Mutations in a minibinder against a ribosomal protein bS18 acetyltransferase

The target was the [ribosomal protein bS18]-alanine N-acetyltransferase of an unclassified Spirochaetota bacterium, or possibly one domain of it.

Target sequence: MIINIRKALFTDIDHILEIEQESINSWTPTQFIQELSNEFSTFLVCEYNNSIAGYIIAWKIADEIQLNSIAVKRSFRKQGIGSRLLSEICKDDSGRSFTSVFLEVRSGNSDAIRFYTDNGFTKTGLREKYYNDDDAVLMEKKL

The site spanned several strands, a helix and neighbouring loops. It presented hydrophobic side chains (W27, F40, W59, I61), polar groups (Q34, N38, Q66, N68), acids (E35, D63, E64, E104) and arginines (R96, R106, R127). The binder, 66 residues long, faced it with two helices.

Starting binder: MSRSSSSSRRRRLERALRRFRRSFRGHLRDYRQARRNGDDDKATILLERLLIEQYQIEIVYLAVLA

The two are predicted to dock like this:
């Protein structure tokens, strides 16, 4: 069993899209390509036995992290891949230490909220009707 | 420069940083909403604004540390 976390490449996009289509997310190919060129973006993939098993997209701004997207392929879930991806973006980067990670998640996405809670996030607020059919839960992990 | 002047400058910079971060988070929310709605033109404009605001936040943050 070999797990390798590395920067995403343009050639990963098709595999990333397959993972995205397993969820209720709405990221398009154009949006993923934009993230590859965004200089403040940290866009990582997890390889598990030479297959793309998951990805994470976060923006590192001064001493704070905005988590934009994280997903793990259904067939690779419950093996700690999501927690490894999250841990990886929280590492010191180019001499910078981070103080907090922030995210927004659909209130009805109880699996994601449980995952974040298990990884040290706490709820800090709610935005009513932020998503078309659901509220957004605001969460923070202090580092 | 006096310690009182330096302390006052730092407090003003910290308030500005909080204001810039609040603005950034508001535009980030609007960007995410535009993206989910498929409004690619609006999402692109907001992304460009967010990139500028990231630079502004970085500059003020470094000034707070100095």
């Amino acid at each position: 069993m070999i797990i390798n976390i590395r920067k995403a490449l343009f050639t990963d996009i098709d595999h990333i899209l397959e993972i995205e289509q397993e969820s209720i997310n709405s990221w398009t190919p154009t949006q993923f390509i934009q993230e590859l060129s965004n200089e403040f973006s940290t866009f990582l993939v997890c390889e598990y036995n030479n297959s793309i098993a998951g990805y994470i997209i976060a923006w590192k701004i001064a001493d704070e992290i905005q988590l934009n997207s994280i997903a793990v392929k259904r067939s690779f879930r419950k093996q700690g891949i999501g927690s490894r991806l999250l841990s990886e973006i929280c590492k010191d980067d180019s001499g910078r230490s981070f103080t907090s990670v922030f995210l927004e998640v659909r209130s009805g996405n109880s699996d994601a909220i449980r995952f974040y809670t298990d990884n040290g996030f706490t709820k800090t607020g709610l935005r009513e009707k932020y998503y078309n059919d659901d509220d957004a839960v605001l969460m923070e992990k202090k580092l | 420069m006096s310690r009182s002047s330096s302390s006052s400058r730092r407090r003003r910079l910290e308030r500005a940083l909080r204001r810039f971060r609040r603005s950034f988070r508001g535009h980030l929310r609007d960007y995410r909403q535009a993206r989910r709605n498929g409004d690619d033109d609006k999402a692109t404009i907001l992304l460009e604004r967010l990139l500028i605001e990231q630079y502004q936040i970085e500059i003020v943050y470094l000034a707070v540390l100095a």

No binding was measured, and every structure and effect described here is a prediction. Each design was compared with the working design, meaning the best so far, which was initially the starting binder. Mutated positions always belong to the binder.

Design 1. The first helix received R to S at position 21 and L to R at position 28. R21 had formed salt bridges with target D63 and E64, and L28 had rested on target W59 and Q66. Upon mutation, the complex was predicted to form less readily. S21 found no stable partner, R28 kept only W59, and binder R25 also lost its bridge to target E64. Lost charge pairing at this acidic patch was a plausible cause.

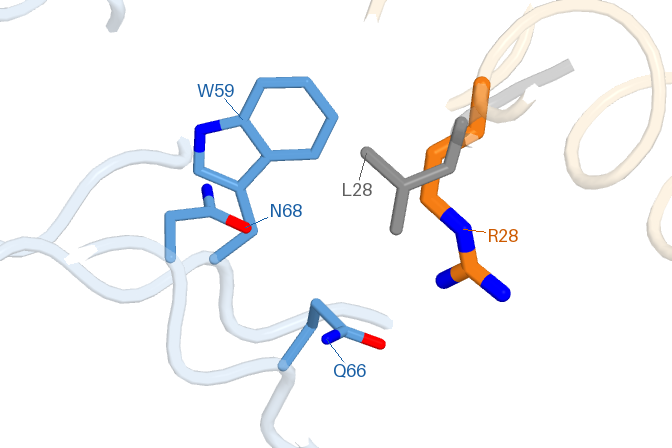
L to R at position 28 beside target W59, Q66 and N68, with the old side chain gray, the new one orange and target residues blue. Only one of the repeated predictions is pictured each time, with dashes for its possible hydrogen bonds; some don't hold up in repeat predictions, and the text doesn't count them.

Design 2. The mutations were R to V at position 25 and L to D at position 47. R25 had paired with target E64 and touched F102, while L47, in the second helix, had lain against target Q34 and W59. When these were applied, predicted binding fell sharply, and the binder could not be placed reliably. A carboxylate beside the tryptophan would be costly to bury, although the lost salt bridge may also have mattered.

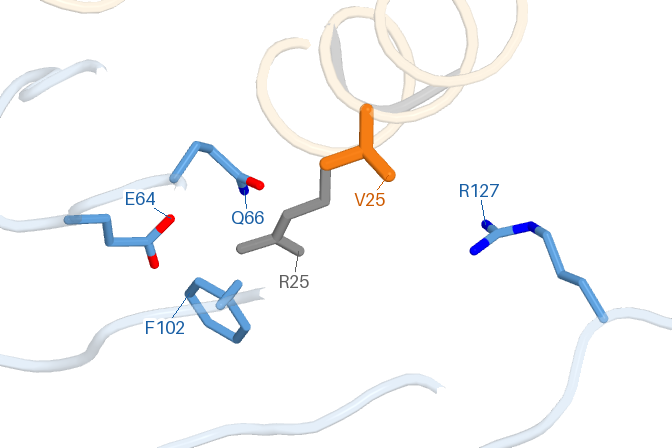
R to V at position 25, overlaid on the earlier pose, with target E64, Q66, F102 and R127.

Design 3. This design combined R to S at position 35 with N to S at position 37. R35 had leaned on target W27 and Q31, whereas N37 had only grazed target N132. The result was a decline in predicted binding. S35 scarcely reached Q31, and S37 made no lasting contact. Serine was probably too short to replace the arginine's long stem against W27.

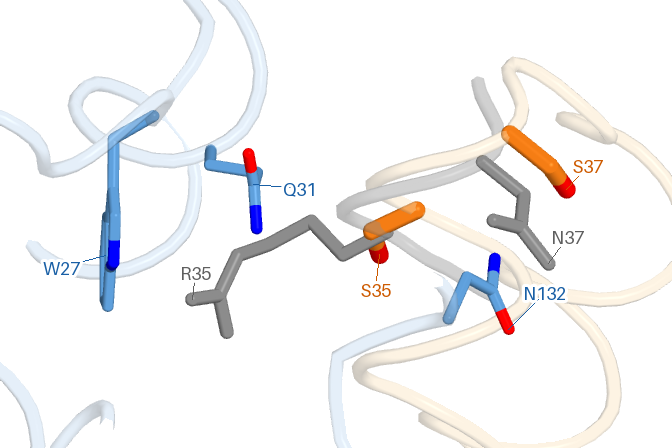
R to S at position 35 and N to S at position 37, with target W27, Q31 and N132.

Design 4. The changes were R to D at position 32 and R to Q at position 35. R32 had hydrogen-bonded to target N68 and the L67 backbone and paired with E104, and R35 had covered target W27 and Q31. With both changed, the modelled complex formed far less readily, and no dependable pose emerged. Placing an acid opposite E104 likely turned attraction into repulsion.

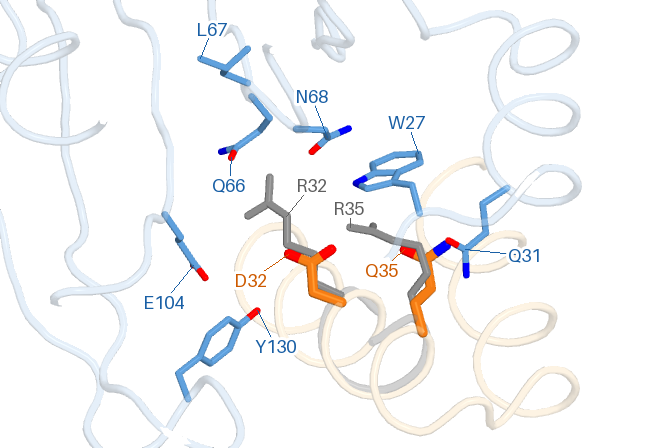
R to D at position 32 and R to Q at position 35, overlaid on the earlier pose, with target W27, Q31, L67, N68 and E104.

Design 5. F to Y at position 24 accompanied R to F at position 36. F24 had sat on target W59 and I61, and R36 had touched target Y131 near the like-charged R106. With these applied, predicted binding stayed about flat, and neither was kept. Y24 only brushed its former partners, while F36 met target S26 and Y131. Relief of charge repulsion may have offset the looser packing.

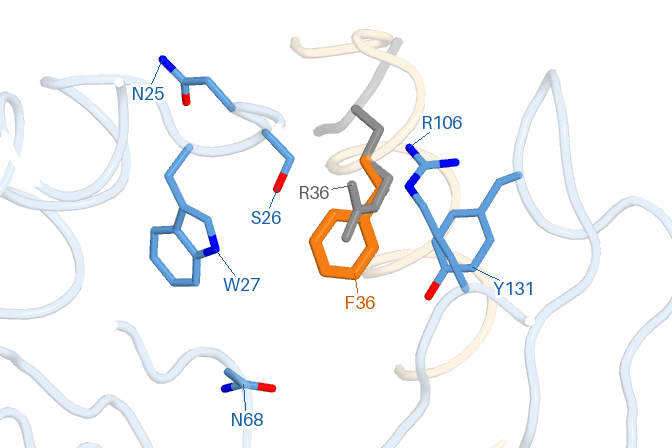
R to F at position 36, with target S26, W27, R106 and Y131.

Design 6. The second helix received D to E at position 40 and L to Y at position 47. D40 had skimmed target Q31, and L47 had contacted target Q34 and W59. Introducing the pair improved predicted binding, and this became the working design. Y47 kept both contacts and added hydrogen bonds to target E35 and N38, while E40 merely grazed target T28. The larger ring seemed to suit this partly aromatic, partly polar surface, though its effect was not isolated.

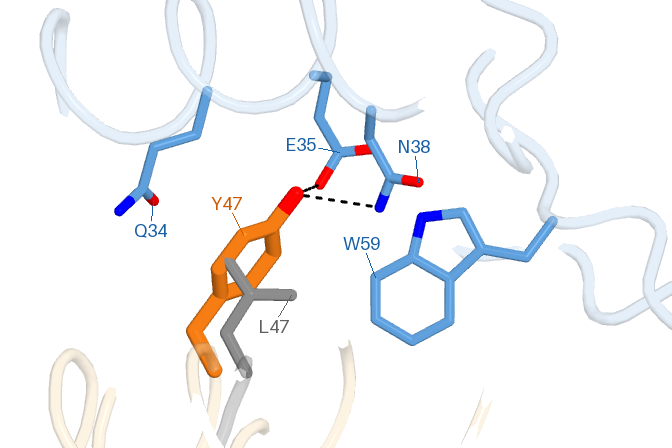
L to Y at position 47, with target Q34, E35, N38 and W59.

Design 7. The mutations were R to Q at position 29 and L to A at position 62. R29 had lain against target R127 despite their shared charge, and L62 had lightly touched target R96. After the exchange, the complex was predicted to form less readily. Q29 contacted target R127 and Y130, and A62 had no steady partner. The contacts did not explain the decline, since removing a like charge might have been expected to help.

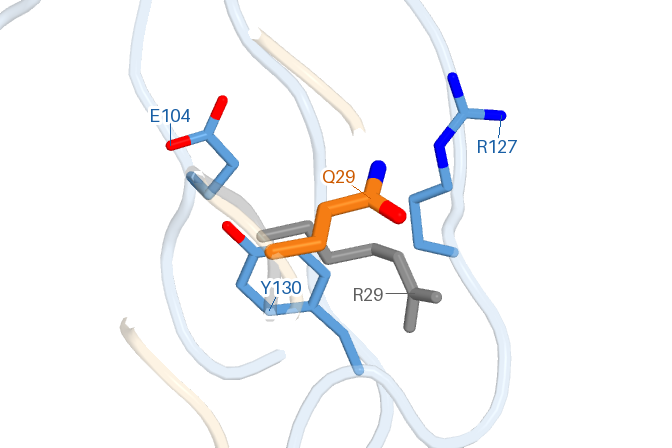
R to Q at position 29, with target E104, R127 and Y130.

Design 8. Y to H at position 47 was paired with Q to I at position 54. Y47 had engaged target Q34, E35, N38 and W59, while Q54 had hydrogen-bonded to target N38 and touched F40 and I61. Applying both lowered predicted binding. H47 retained only W59, and I54 met F40, W59 and I61 without the hydrogen bond. The smaller, more polar histidine probably covered its patch less well.

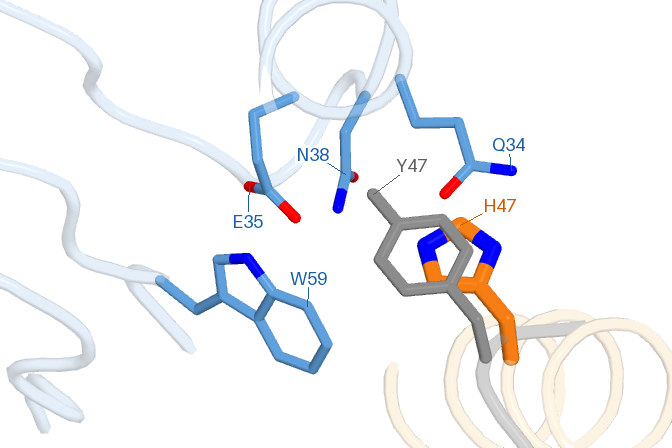
Y to H at position 47, with target Q34, E35, N38 and W59.

Design 9. The changes were L to R at position 28, where leucine had touched target W59 and Q66, and Y to F at position 47, where tyrosine had bonded to target E35 and N38. They brought no real shift in predicted binding and were not retained. The binder moved, leaving F47 against target N38 and F40. R28 kept the leucine's contacts, bonded to target N68 and took over the E104 salt bridge from binder R32, apparently trading one interaction for another.

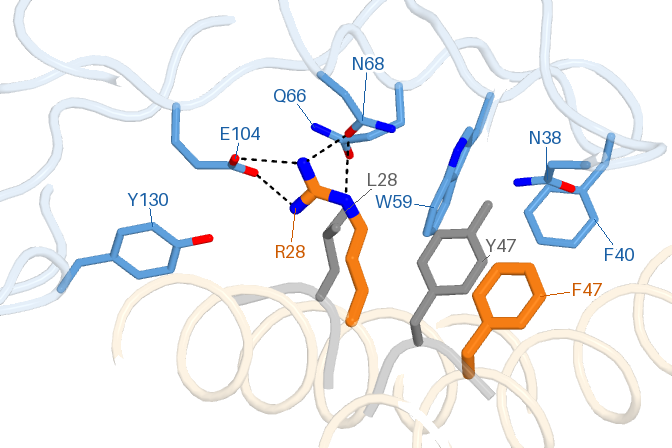
L to R at position 28 and Y to F at position 47, with target N38, F40, W59, Q66, N68 and E104.

Design 10. This design carried R to L at position 32 and R to K at position 35. R32 had bonded to target L67, N68 and E104, and R35 had rested on target W27 and Q31. Upon substitution, the modelled complex formed less readily. K35 preserved both contacts, but L32 only skimmed its surroundings. The likelier cause was therefore leucine, whose side chain offers neither charge nor hydrogen bonds.

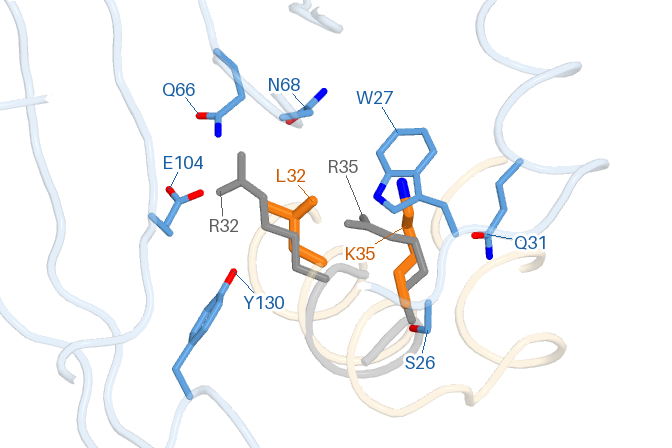
R to L at position 32 and R to K at position 35, with target W27, Q31, N68 and E104.

Design 11. F to W at position 24 was combined with Q to I at position 33. F24 had covered target W59 and I61, and Q33 had bonded to the backbone of target Y130. Predicted binding held level when these were applied, so the working design stood. W24 additionally reached target Q66, and I33 lay against Y130. The hydrophobic patch appeared to accept a larger ring without clearly rewarding it.

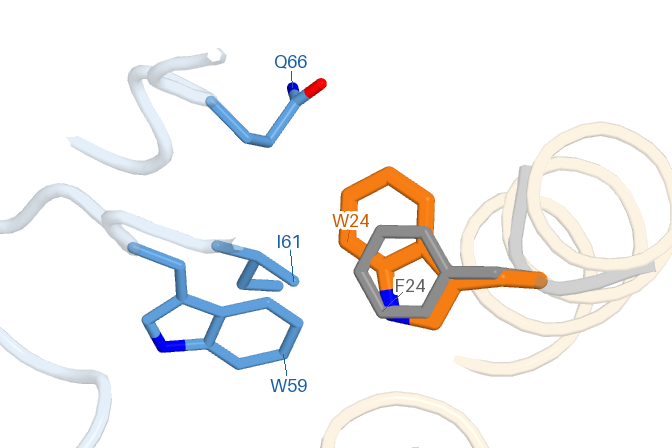
F to W at position 24, with target W59, I61 and Q66.

Design 12. The mutations were L to I at position 28 and E to F at position 40. L28 had contacted target W59 and Q66, and E40 had just reached target T28. What followed was a decline in predicted binding. I28 kept the same partners and F40 of the binder settled against T28, so the contacts gave no explanation. Isoleucine's poorer fit to a helix, or a largely exposed phenyl ring, may have contributed.

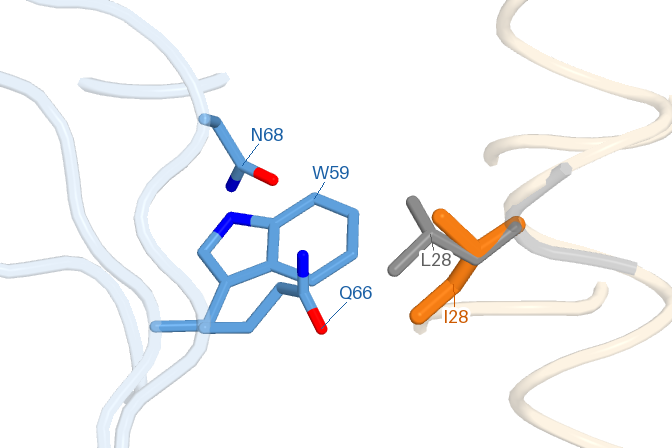
L to I at position 28, with target W59, Q66 and N68.

Design 13. The second helix received Y to D at position 47 and E to S at position 58. Y47 had spanned target Q34, E35, N38 and W59, while E58 had touched target F40, bonded to the A62 backbone and paired with R96. With both replaced, the complex was predicted to form far less readily, and its geometry was uncertain. As in design 2, aspartate at 47 probably clashed chemically with W59 and the acidic E35, and serine could not supply the salt bridge.

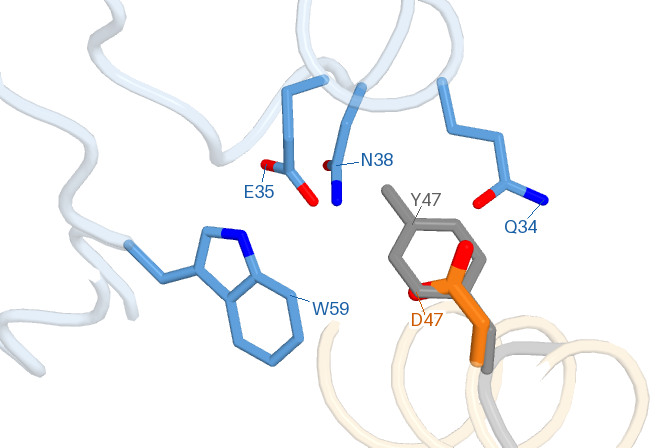
Y to D at position 47, overlaid on the earlier pose, with target Q34, E35, N38 and W59.

Design 14. Y to N at position 31 accompanied R to W at position 32. Y31 had brushed target Q31 and Q34, and R32 had held its polar bonds to target L67, N68 and E104. Under these mutations, predicted binding went down. N31 had no persistent contact, and W32 lay against target W27, N68 and Y130. Added bulk apparently could not replace the arginine's bonds.

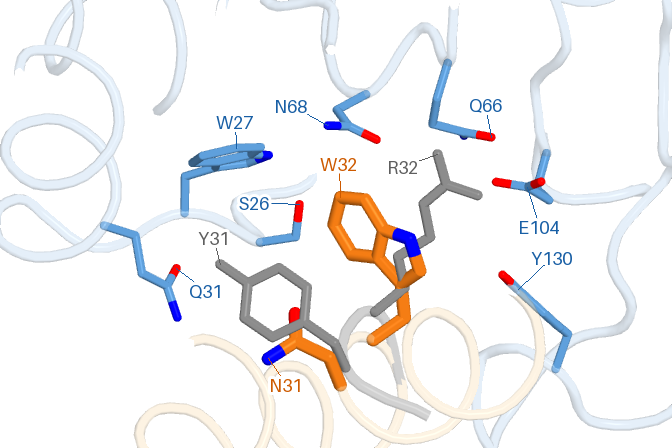
Y to N at position 31 and R to W at position 32, with target W27, Q31, N68, E104 and Y130.

Design 15. The changes were F to R at position 24 and I to V at position 57. Both original residues had touched target I61, and F24 had also covered target W59. Introducing them produced a steep decline in predicted binding. R24 and V57 still met I61, but position 24 lost W59. A charge in place of a ring on this hydrophobic patch was the probable cause.

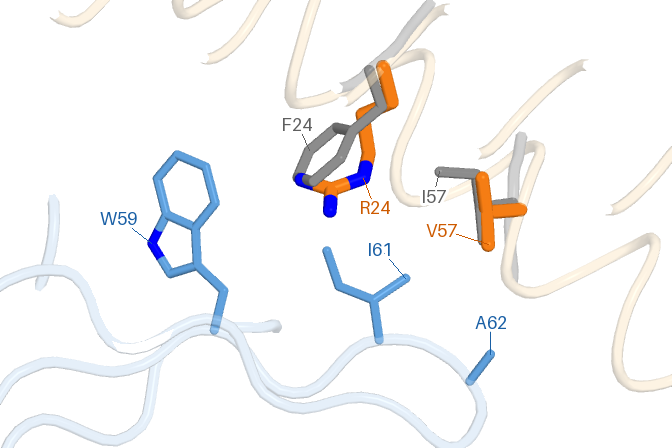
F to R at position 24 and I to V at position 57, with target W59, I61 and A62.

Design 16. Y to W at position 31 was paired with Q to M at position 54. Y31 had made only glancing contact with target Q31 and Q34, while Q54 had bonded to target N38 beside F40 and I61. Upon mutation, the complex was predicted to form more readily, and this became the working design. W31 lay against target W27, W59 and N68, and M54 against target F40, W59 and I61. Both reached W59, so fuller nonpolar packing around it likely outweighed the lost hydrogen bond.

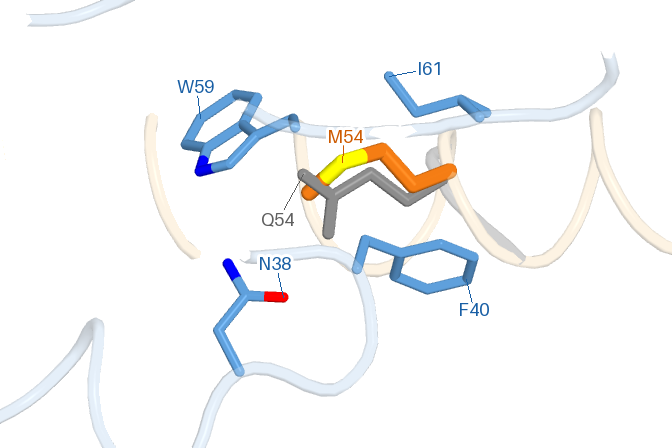
Q to M at position 54, with target N38, F40, W59 and I61.

Design 17. The mutations were Q to D at position 33 and Y to F at position 47. Q33 had touched target Y131 and bonded to D133, and Y47 had bonded to target E35 and N38. With these applied, predicted binding stayed about flat, and they were dropped. D33 paired with target K129, while F47 still covered target Q34 and W59. Together with design 9, this suggested that the ring mattered more than its hydroxyl.

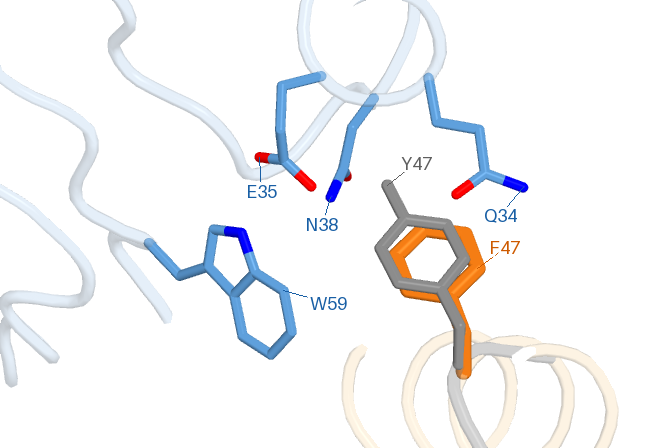
Y to F at position 47, with target Q34, E35, N38 and W59.

Design 18. This design combined Q to E at position 33 with Y to R at position 55. Q33 had engaged target Y131 and D133, while Y55 had bonded to target E39 and leaned on F40. No appreciable shift in predicted binding resulted, and the working design was unchanged. E33 formed a salt bridge with target K129, and R55 formed one with E39 while keeping F40. These bridges were presumably worth about as much as the hydrogen bonds they replaced.

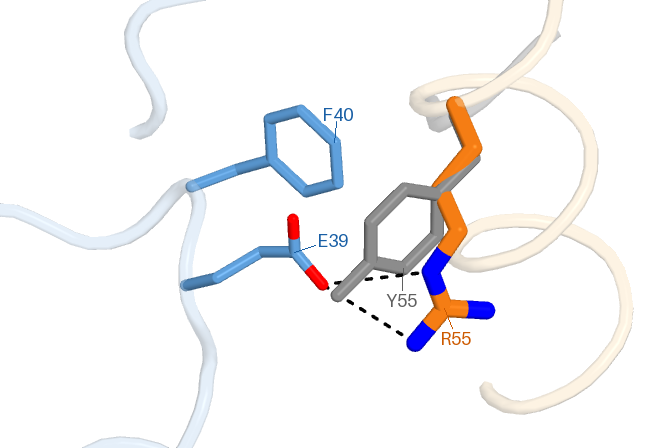
Y to R at position 55, with target E39 and F40.

Design 19. The changes were R to M at position 25 and Y to L at position 55. R25 by now had no stable target contact, and Y55 had engaged target E39 and F40. After both substitutions, the modelled complex formed about as readily, and neither was adopted. M25 touched target Q66, and L55 kept only F40. The bond to E39 thus seemed dispensable, unless the new methionine contact compensated.

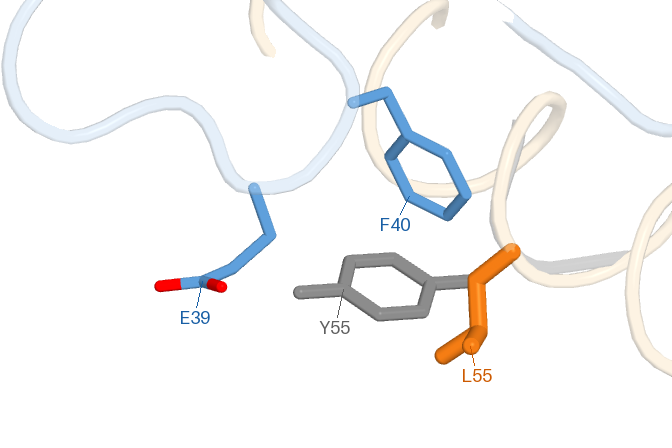
Y to L at position 55, with target E39 and F40.

Design 16 was the best overall, with a confidently modelled interface and far better predicted binding than the starting binder. It carried Y to W at position 31, D to E at position 40, L to Y at position 47 and Q to M at position 54.

Final binder: MSRSSSSSRRRRLERALRRFRRSFRGHLRDWRQARRNGDEDKATILYERLLIEMYQIEIVYLAVLA

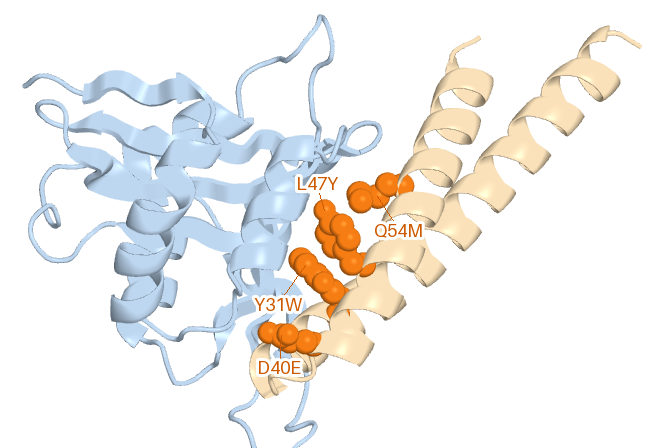
The final complex, with the target pale blue, the binder pale orange and side chains differing from the start as orange spheres.

Because mutations came in pairs, preferences at single positions remained inferences. The predictions favored large aromatic or nonpolar side chains around target W59, I61 and F40: F or W at binder position 24, W at 31, Y or F at 47 and M at 54, supported by binder L50 and I57. Around this core they favored binder R32 facing target L67, N68 and E104, a long side chain at 35 against target W27, R21 beside target D63 and E64, and E58 beside target R96. Binder positions 33 and 55 tolerated varied chemistry, and extra salt bridges there brought no predicted gain.

The largest predicted losses accompanied aspartate at 32 or 47 and arginine at 24. The predictions therefore argued against acids near target E104 or E35, a charge replacing the rings that cover target W59, and hydrophobic substitutes for binder R32.